# Tuning a helical minibinder against a cyanophage beta-barrel protein

The surface this binder covers is a largely hydrophobic stretch of beta strands, where aromatic rings lie among valines and glycines, together with the nearby N-terminal segment. It belongs to the target, a cyanophage outer membrane protein-like beta-barrel domain-containing protein. The 72-residue minibinder lays two helices across it.

The target sequence is: MIKVLAVAVSGVLAGSAAWAGPYVNVENNAGYSGGDYLGATTDFHVGFEGAQDVYSYYVQGGPAYSSPQGEDGEFELSGKIGGNVQATDQFGVYGELSFITADEDPSVGSKIGVKYSF

The starting binder is: NLEEQLKQAEEIIEQTIKEIEELIKEMKENPDDSEEEKKMKKLELMVLGTALIVFKIARIIVLILLEIQENQ

This is the structural model for those sequences.
Amino acid sequence: MIKVLAVAVSGVLAGSAAWAGPYVNVENNAGYSGGDYLGATTDFHVGFEGAQDVYSYYVQGGPAYSSPQGEDGEFELSGKIGGNVQATDQFGVYGELSFITADEDPSVGSKIGVKYSF
Amino acid sequence: NLEEQLKQAEEIIEQTIKEIEELIKEMKENPDDSEEEKKMKKLELMVLGTALIVFKIARIIVLILLEIQENQ
């Protein structure tokens, strides 16, 4: 705990624009279908992110507690890597690749999107 | 700039290695720690190891971006 915090603090002192640093992230993702709870995954990640002009990127990973509905939860390893390009003042493109381990094969996901701002 | 981001990633990698080495030393020097304290130190070591991997990947990302920038 203390040593993890020391690493995080050493990189978090950012008072200015357009630069990088380590971070921690705790995120819960729950699934539902027709009002029925399907389960959840809770990620406990360390990460590093940065930006330069119109680009931004991030990479993070760590343990994930996977709790499918009706089953005992298990700790897995999960991670994601992604970024954004602000192609114009109004138009941005972003993407992410992610994974989470499982007994047989890891689950892998991707997203790609665009955002237009009026 | 990307050069500053590379330096930051390299510094964070170095600091993470240092903290890992210190934690390993503490674990060796305190064999009489309670079972809870031993478990917490093992967890911290796993988190630091994961962080090291993440930061090394971040450094690779920054190196790739620098290469792209230099070839434009």

Every structure and every effect on binding described here is computed, coming from a prediction model's assessment of the interface with no measurement behind it. Each variant carries mutations in the binder and is compared with the baseline, the best design up to that point.

## 1. Leu23→Ile/Val54→Phe

What happens when Leu23→Ile/Val54→Phe reshapes a side chain on helix 1 and enlarges one on helix 2? The pair is predicted to be severely damaging, and no reliable complex emerges. In the baseline, Leu23 rests against target Lys3, while Val54 fits against target Val46, Gly47, Val59 and Gln60. A phenyl ring may be too large for that spot, though neither mutation is tested alone.

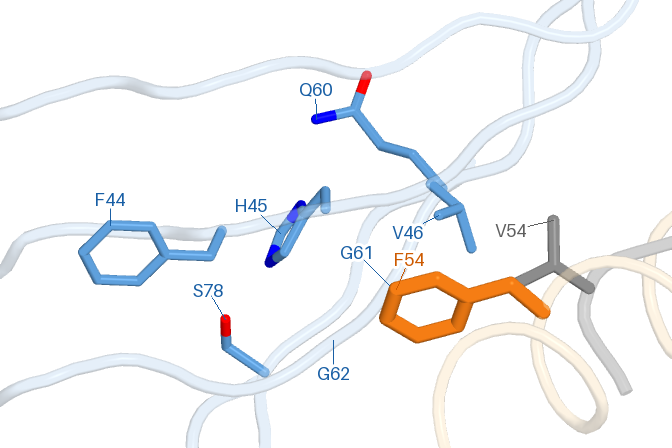
Val54→Phe overlaid on the baseline pose, with the old side chain in gray, the new one in orange, and target residues including Val46, Gln60 and Gly61 in blue. Throughout, dashed lines are the polar contacts of just the one model drawn; only those that persist from model to model count as bonds in the text.

## 2. Leu2→Asp/Ala58→Phe

How does the binder respond to Leu2→Asp/Ala58→Phe, an acid near its N-terminus and a ring on helix 2? This is computed to be highly unfavorable, leaving its position uncertain. Leu2 originally lies against target Gln52, and Ala58 against target Phe48. Replacing a methyl group with an aromatic side chain could push the helix off the sheet, but the new charge may also contribute.

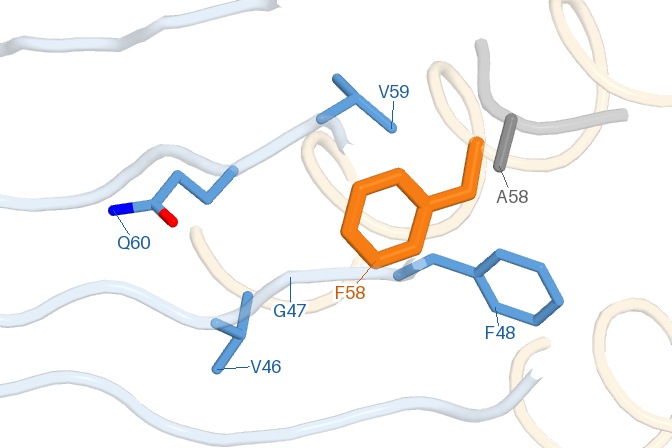
Ala58→Phe overlaid on the baseline pose, near target Val46, Phe48 and Val59.

## 3. Val47→Leu

Does one extra carbon on helix 2, Val47→Leu, matter? It is predicted to be very damaging. Val47 touches target Val4, whereas the leucine variant cannot be placed with confidence. Leucine reaches farther and branches differently, so the inference is that shape matters here as well as hydrophobicity.

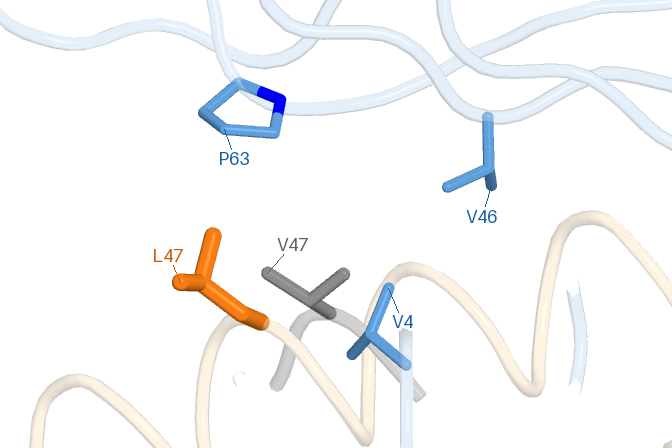
Val47→Leu superimposed on the baseline pose, with target Val4, Val46 and Pro63.

## 4. Val62→Ile

What about an extra carbon farther along that helix, Val62→Ile? This mutation is predicted to be tolerated, with essentially no change, and the baseline keeps valine. Both side chains lean on target Tyr57, suggesting room for a methyl group that adds little. Elsewhere, binder Gln8 trades its contact with target Trp19 for one with Ala14.

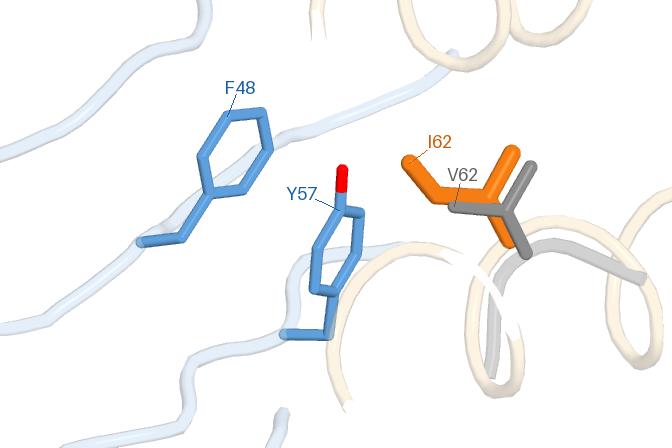
Val62→Ile beside target Phe48 and Tyr57.

## 5. Leu2→Tyr/Glu44→Ala

Where does Leu2→Tyr/Glu44→Ala lead, adding a ring and removing an acid? The result is computed to be strongly unfavorable, with no dependable binding mode. Baseline Glu44, on helix 2, hydrogen bonds to the backbone of target Met1 and Lys3, which an alanine side chain cannot do. That loss is a plausible cause, but so is replacing the leucine beside target Gln52.

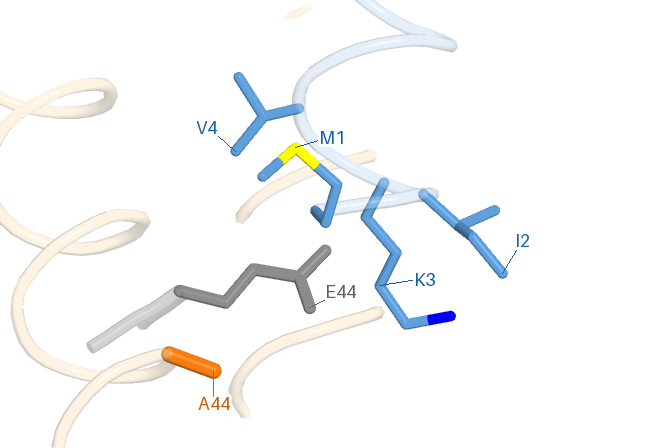
Glu44→Ala overlaid on the baseline pose, with target Met1, Ile2, Lys3 and Val4.

## 6. Gln5→Ile/Ile61→Trp

What comes of adding nonpolar surface to both helices through Gln5→Ile/Ile61→Trp? The combination is predicted to be heavily damaging, and the modelled complex becomes unreliable. Gln5 normally hydrogen bonds to target Tyr57 and the backbone of target Ala51, while Ile61 nestles among target Tyr57, Val59 and Ile81. Isoleucine cannot replace the amide's bonds, and tryptophan may crowd its site, so either could be responsible.

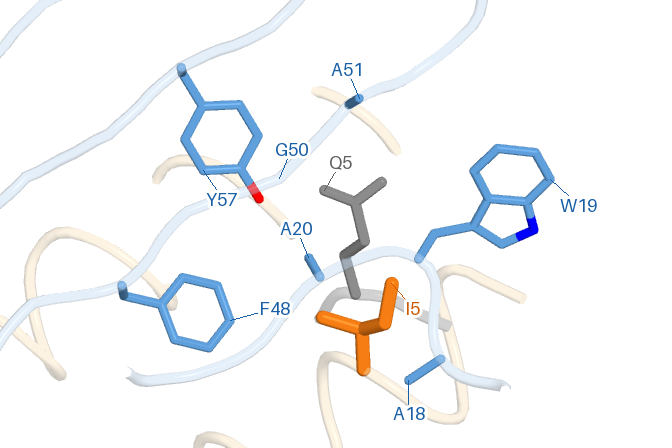
Gln5→Ile among target Ala20, Phe48, Ala51 and Tyr57.

## 7. Phe55→Arg

How does Phe55→Arg fare in the middle of helix 2? It is computed to be very unfavorable. The baseline ring contacts target Val7, Pro22 and Phe48, and with arginine no convincing arrangement is found. This nonpolar patch probably offers nothing to compensate for burying a positive charge.

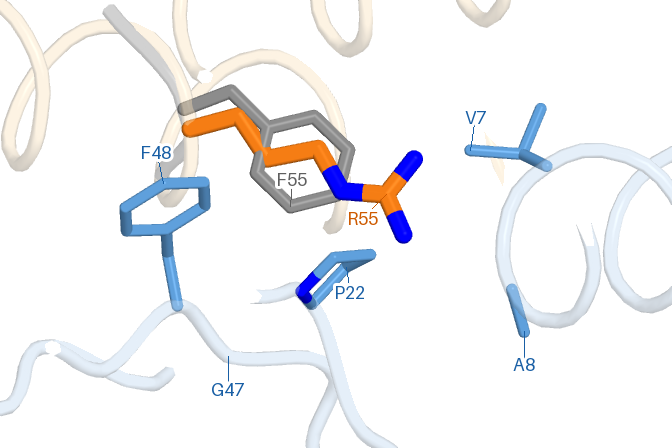
Phe55→Arg set on the baseline pose, with target Val7, Pro22 and Phe48.

## 8. Glu19→Tyr/Leu23→Asp

Does Glu19→Tyr/Leu23→Asp, which adds a ring and moves an acid one turn along helix 1, help or hurt? The pair is predicted to be seriously damaging, leaving the binder without a trustworthy placement. Both original residues lie against target Lys3, and Glu19 also reaches target Val7. Aspartate might be expected to attract the lysine, but it could sacrifice packing along that side chain's carbons. The tyrosine's share is unknown.

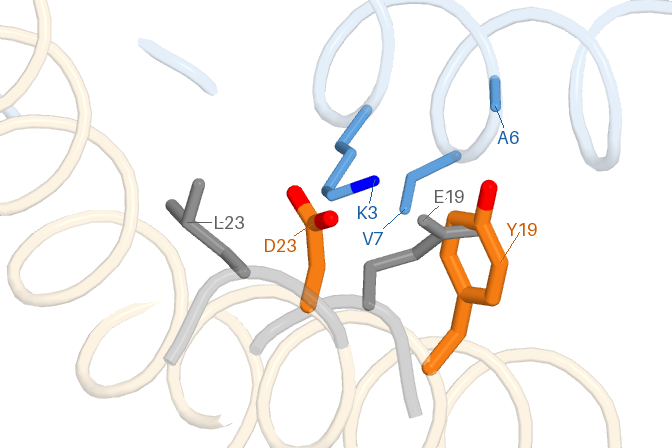
Glu19→Tyr/Leu23→Asp overlaid on the baseline pose, near target Lys3, Ala6 and Val7.

## 9. Glu26→Arg/Phe55→Leu

What follows from Glu26→Arg/Phe55→Leu, a charge reversal plus a smaller hydrophobic residue? This variant is computed to be sharply unfavorable, and its docking is uncertain. Glu26 on helix 1 forms a salt bridge with target Lys3, which arginine would tend to repel. Leucine may also cover target Val7, Pro22 and Phe48 less fully than phenylalanine does. The two effects cannot be separated.

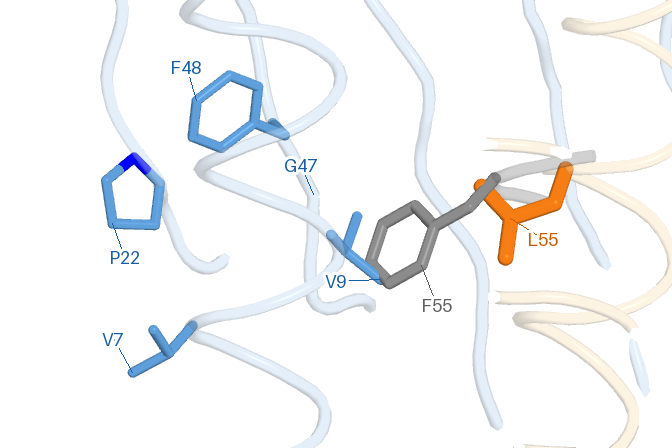
Phe55→Leu facing target Val7, Pro22 and Phe48.

## 10. Val54→Asn/Ile61→Ser

What if Val54→Asn/Ile61→Ser makes helix 2 more polar? The change is predicted to be severely damaging, with no credible bound structure. The original side chains both touch target Val59 and cover the strands around it. Polar groups there would probably shed water without finding good hydrogen-bond partners.

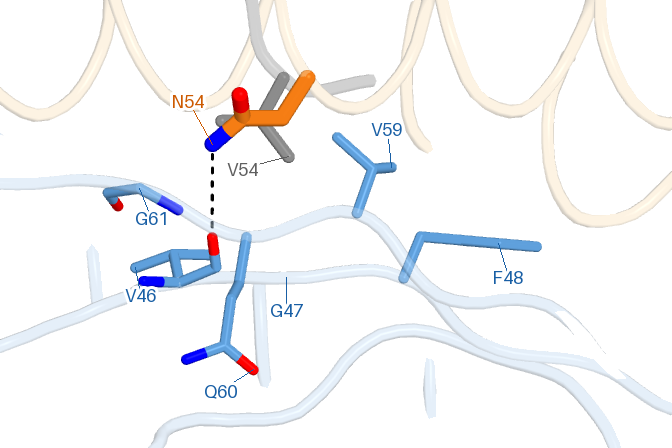
Val54→Asn with target Val46, Gly47, Val59 and Gln60.

## 11. Ile57→Thr

How much does Ile57→Thr, which keeps a beta-branched side chain on helix 2, alter the prediction? It is computed to be highly unfavorable. Ile57 lies against target Val59, and the threonine variant has no well-defined position. Its shorter, hydroxyl-bearing side chain probably covers that valine poorly, although so modest a contact hardly explains the size of the effect.

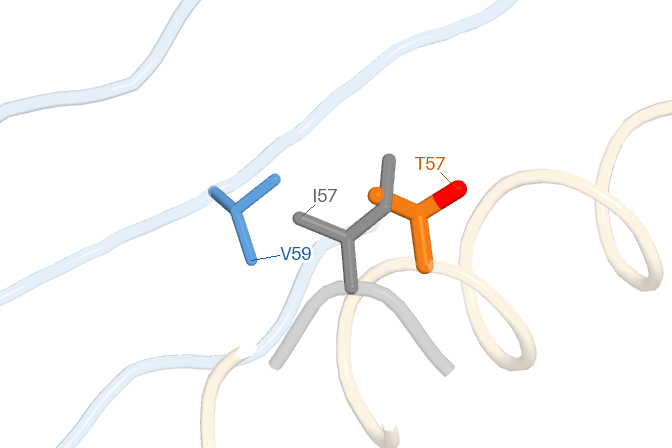
Ile57→Thr superimposed on the baseline pose, next to target Val59.

## 12. Gln8→Met

What does exchanging an amide for a thioether on helix 1, Gln8→Met, do? It is predicted to be advantageous, and the variant becomes the baseline. Glutamine hydrogen bonds to the backbone of target Gly11 and Ala20 and touches Trp19. Methionine instead settles against target Ala14, Gly15, Ala20 and Phe48, and binder Ile12 now reaches that same phenylalanine. Better nonpolar packing around the ring appears to outweigh the lost hydrogen bonds.

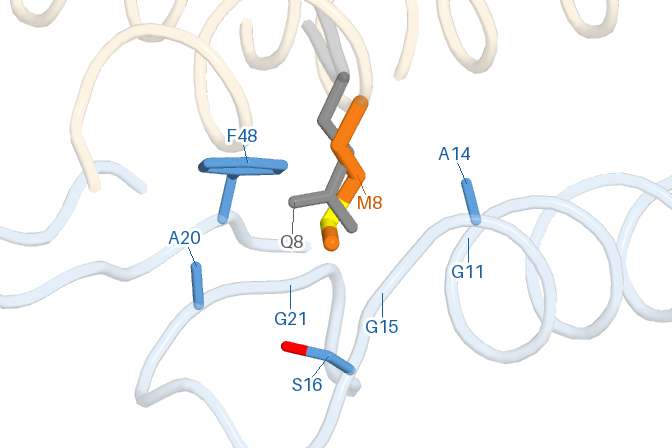
Gln8→Met among target Ala14, Gly15, Ala20 and Phe48.

## 13. Leu43→Phe

How does a ring early in helix 2, Leu43→Phe, affect the design? The mutation is computed to be favorable and is carried forward with Met8. Leucine has no consistent contact with the target, whereas phenylalanine reaches target Pro63, which binder Met46 now touches too. Aromatic faces sit well against proline rings, so the gain plausibly comes from extending the edge of the interface.

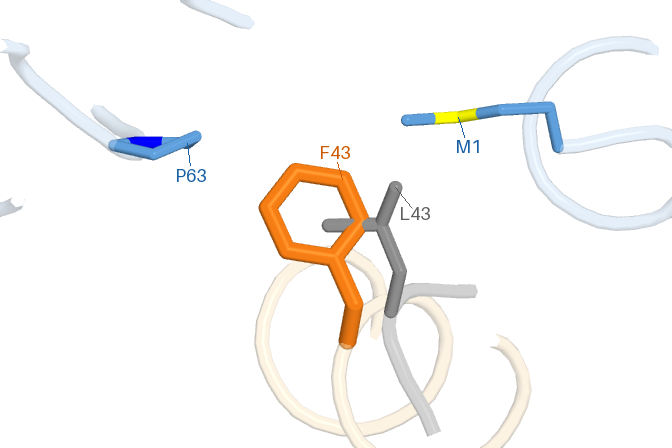
Leu43→Phe with target Met1 and Pro63.

## 14. Phe55→Val/Ala58→Trp

What happens when Phe55→Val/Ala58→Trp shifts aromatic bulk one turn along helix 2? This is predicted to be strongly damaging, so the baseline stands. Val55 retains target Phe48 but loses the phenylalanine's contacts with target Val7, Pro22 and Val46. Trp58 also keeps Phe48, adding packing and a hydrogen bond with target Tyr57.

Other contacts appear, including binder Phe43 with target Phe75, but binder Leu2 and Gln5 lose target Gln52 and Ala20, respectively. The new contacts seemingly cannot make up for the vacated patch and the disturbed start of helix 1.

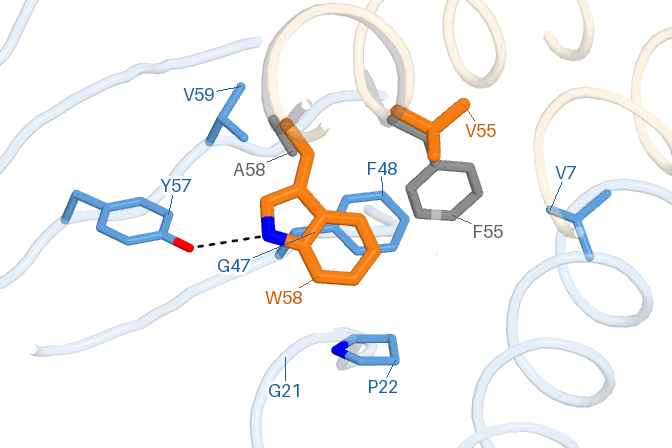
Phe55→Val/Ala58→Trp with target Val7, Pro22, Phe48 and Tyr57.

## 15. Asn1→Tyr/Gln72→Val

Do the binder's two ends, changed by Asn1→Tyr/Gln72→Val, make a difference? The pair is computed to be unfavorable and is not kept. Asn1 only grazes target Gln52, and Gln72 just brushes target Tyr55. Afterward, Tyr1 rests on target Trp19, Val72 has no steady partner, and binder Leu2 loses its backbone hydrogen bond to target Gln52. That bond may be worth more than an aromatic contact at a loose chain end.

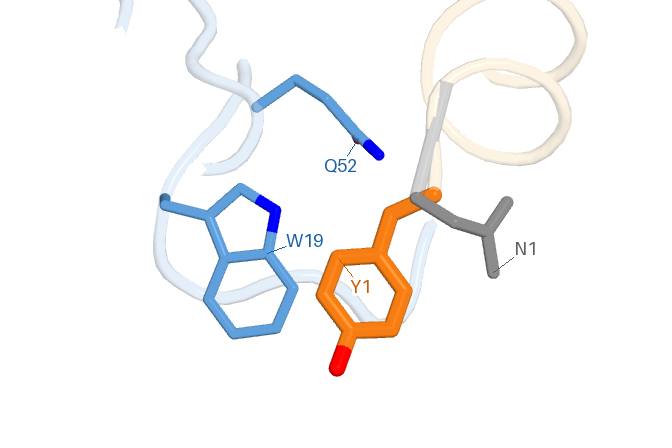
Asn1→Tyr near target Trp19 and Gln52.

## 16. Ile12→Leu/Thr50→Ser

What results from Ile12→Leu/Thr50→Ser, which removes a beta branch from each helix? Together the mutations are predicted to be advantageous, and both enter the baseline. Leu12 keeps target Pro22 and Phe48 while releasing Gly11. Where Thr50 sits against target Gly61 and Leu77, serine only skims those residues, Gly62 and Pro63.

Binder Phe43 gains target Phe44 and Phe75, binder Met8 moves from target Gly11 and Gly15 to Val12, and binder Glu11 loses target Ala14. The helices may be settling into a better fit, but neither mutation can take the credit alone.

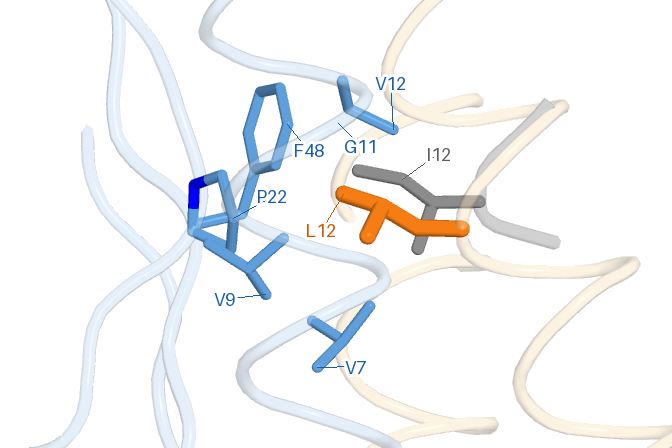
Ile12→Leu with target Gly11, Val12, Pro22 and Phe48.

## 17. Val54→Pro

How does helix 2 take Val54→Pro, a swap between nonpolar residues of similar size? It is computed to be very unfavorable, and valine stays. Proline keeps target Val59 and Gln60 but loses Gly47. Binder Ile61 also parts from target Val59, and binder Met8 from target Val12. Proline lacks the backbone amide hydrogen that a helix uses, so a distortion may spread along the interface.

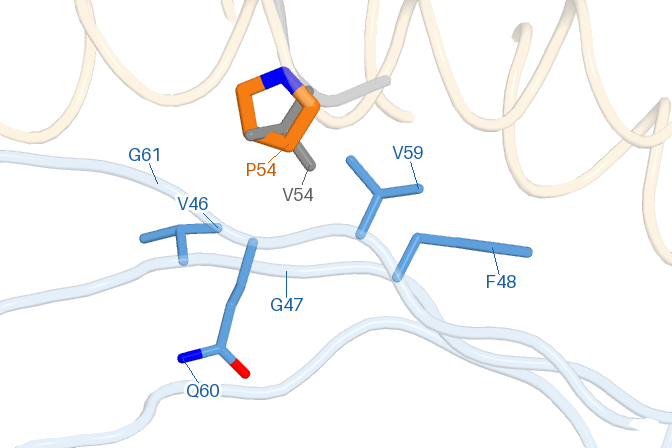
Val54→Pro with target Gly47, Val59 and Gln60.

## 18. Leu12→Trp/Glu44→Met

What is the effect of Leu12→Trp/Glu44→Met, a large ring on helix 1 and a neutral side chain on helix 2? The pair is predicted to be severely damaging, gives no reliable complex and is dropped. Leu12 fits against target Pro22 and Phe48, while Glu44 by now makes only glancing contact with target Met1. Crowding by tryptophan is a reasonable guess, though removing the acid may matter too.

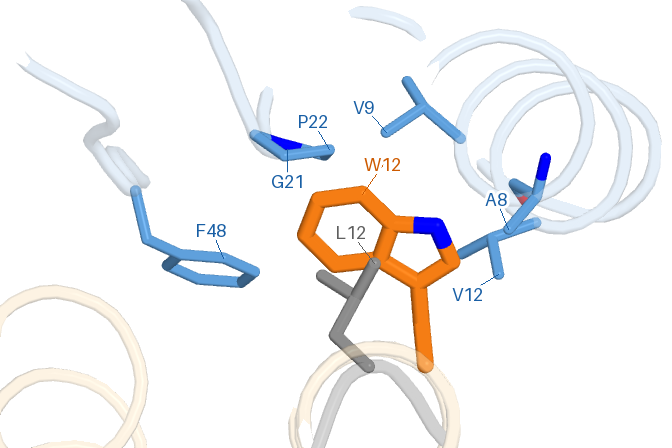
Leu12→Trp overlaid on the baseline pose, near target Val12, Pro22 and Phe48.

## What this target wants from a binder

The best design carries Gln8→Met/Ile12→Leu/Leu43→Phe/Thr50→Ser. It is computed to be far more favorable than the start, and its interface is confidently predicted.

Its sequence is: NLEEQLKMAEELIEQTIKEIEELIKEMKENPDDSEEEKKMKKFELMVLGSALIVFKIARIIVLILLEIQENQ

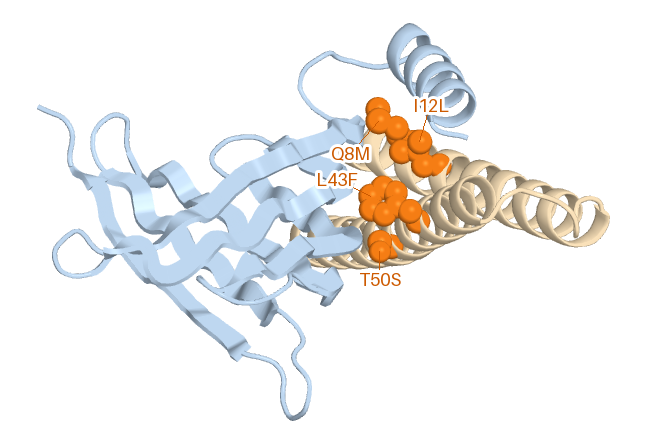
The whole final complex, with the target in pale blue, the binder in pale orange and the side chains that differ from the start as orange spheres.

The predictions favor a closely fitted hydrophobic face. Binder Met8, Ala9, Leu12, Phe55 and Ala58 surround target Phe48, with flexible methionine preferred to glutamine at position 8. Every variant that replaces the ring at 55 or puts a ring at 58 fares much worse, although most carry a second mutation. Around target Val59, the preferred side chains are the branched aliphatic Val54, Ile57 and Ile61. Binder position 47 favors valine over leucine, while position 62 accepts valine or isoleucine.

At one edge, the predictions favor phenylalanine at binder position 43, reaching target Pro63 and, in the best design, Phe44 and Phe75. At the other, they favor keeping binder Leu2 beside target Gln52 and binder Gln5 hydrogen bonded to target Ala51 and Tyr57, though these positions change only in paired mutations. They argue against charged or polar substitutions in the hydrophobic center, proline in the middle of helix 2, and large rings where a smaller side chain already fits.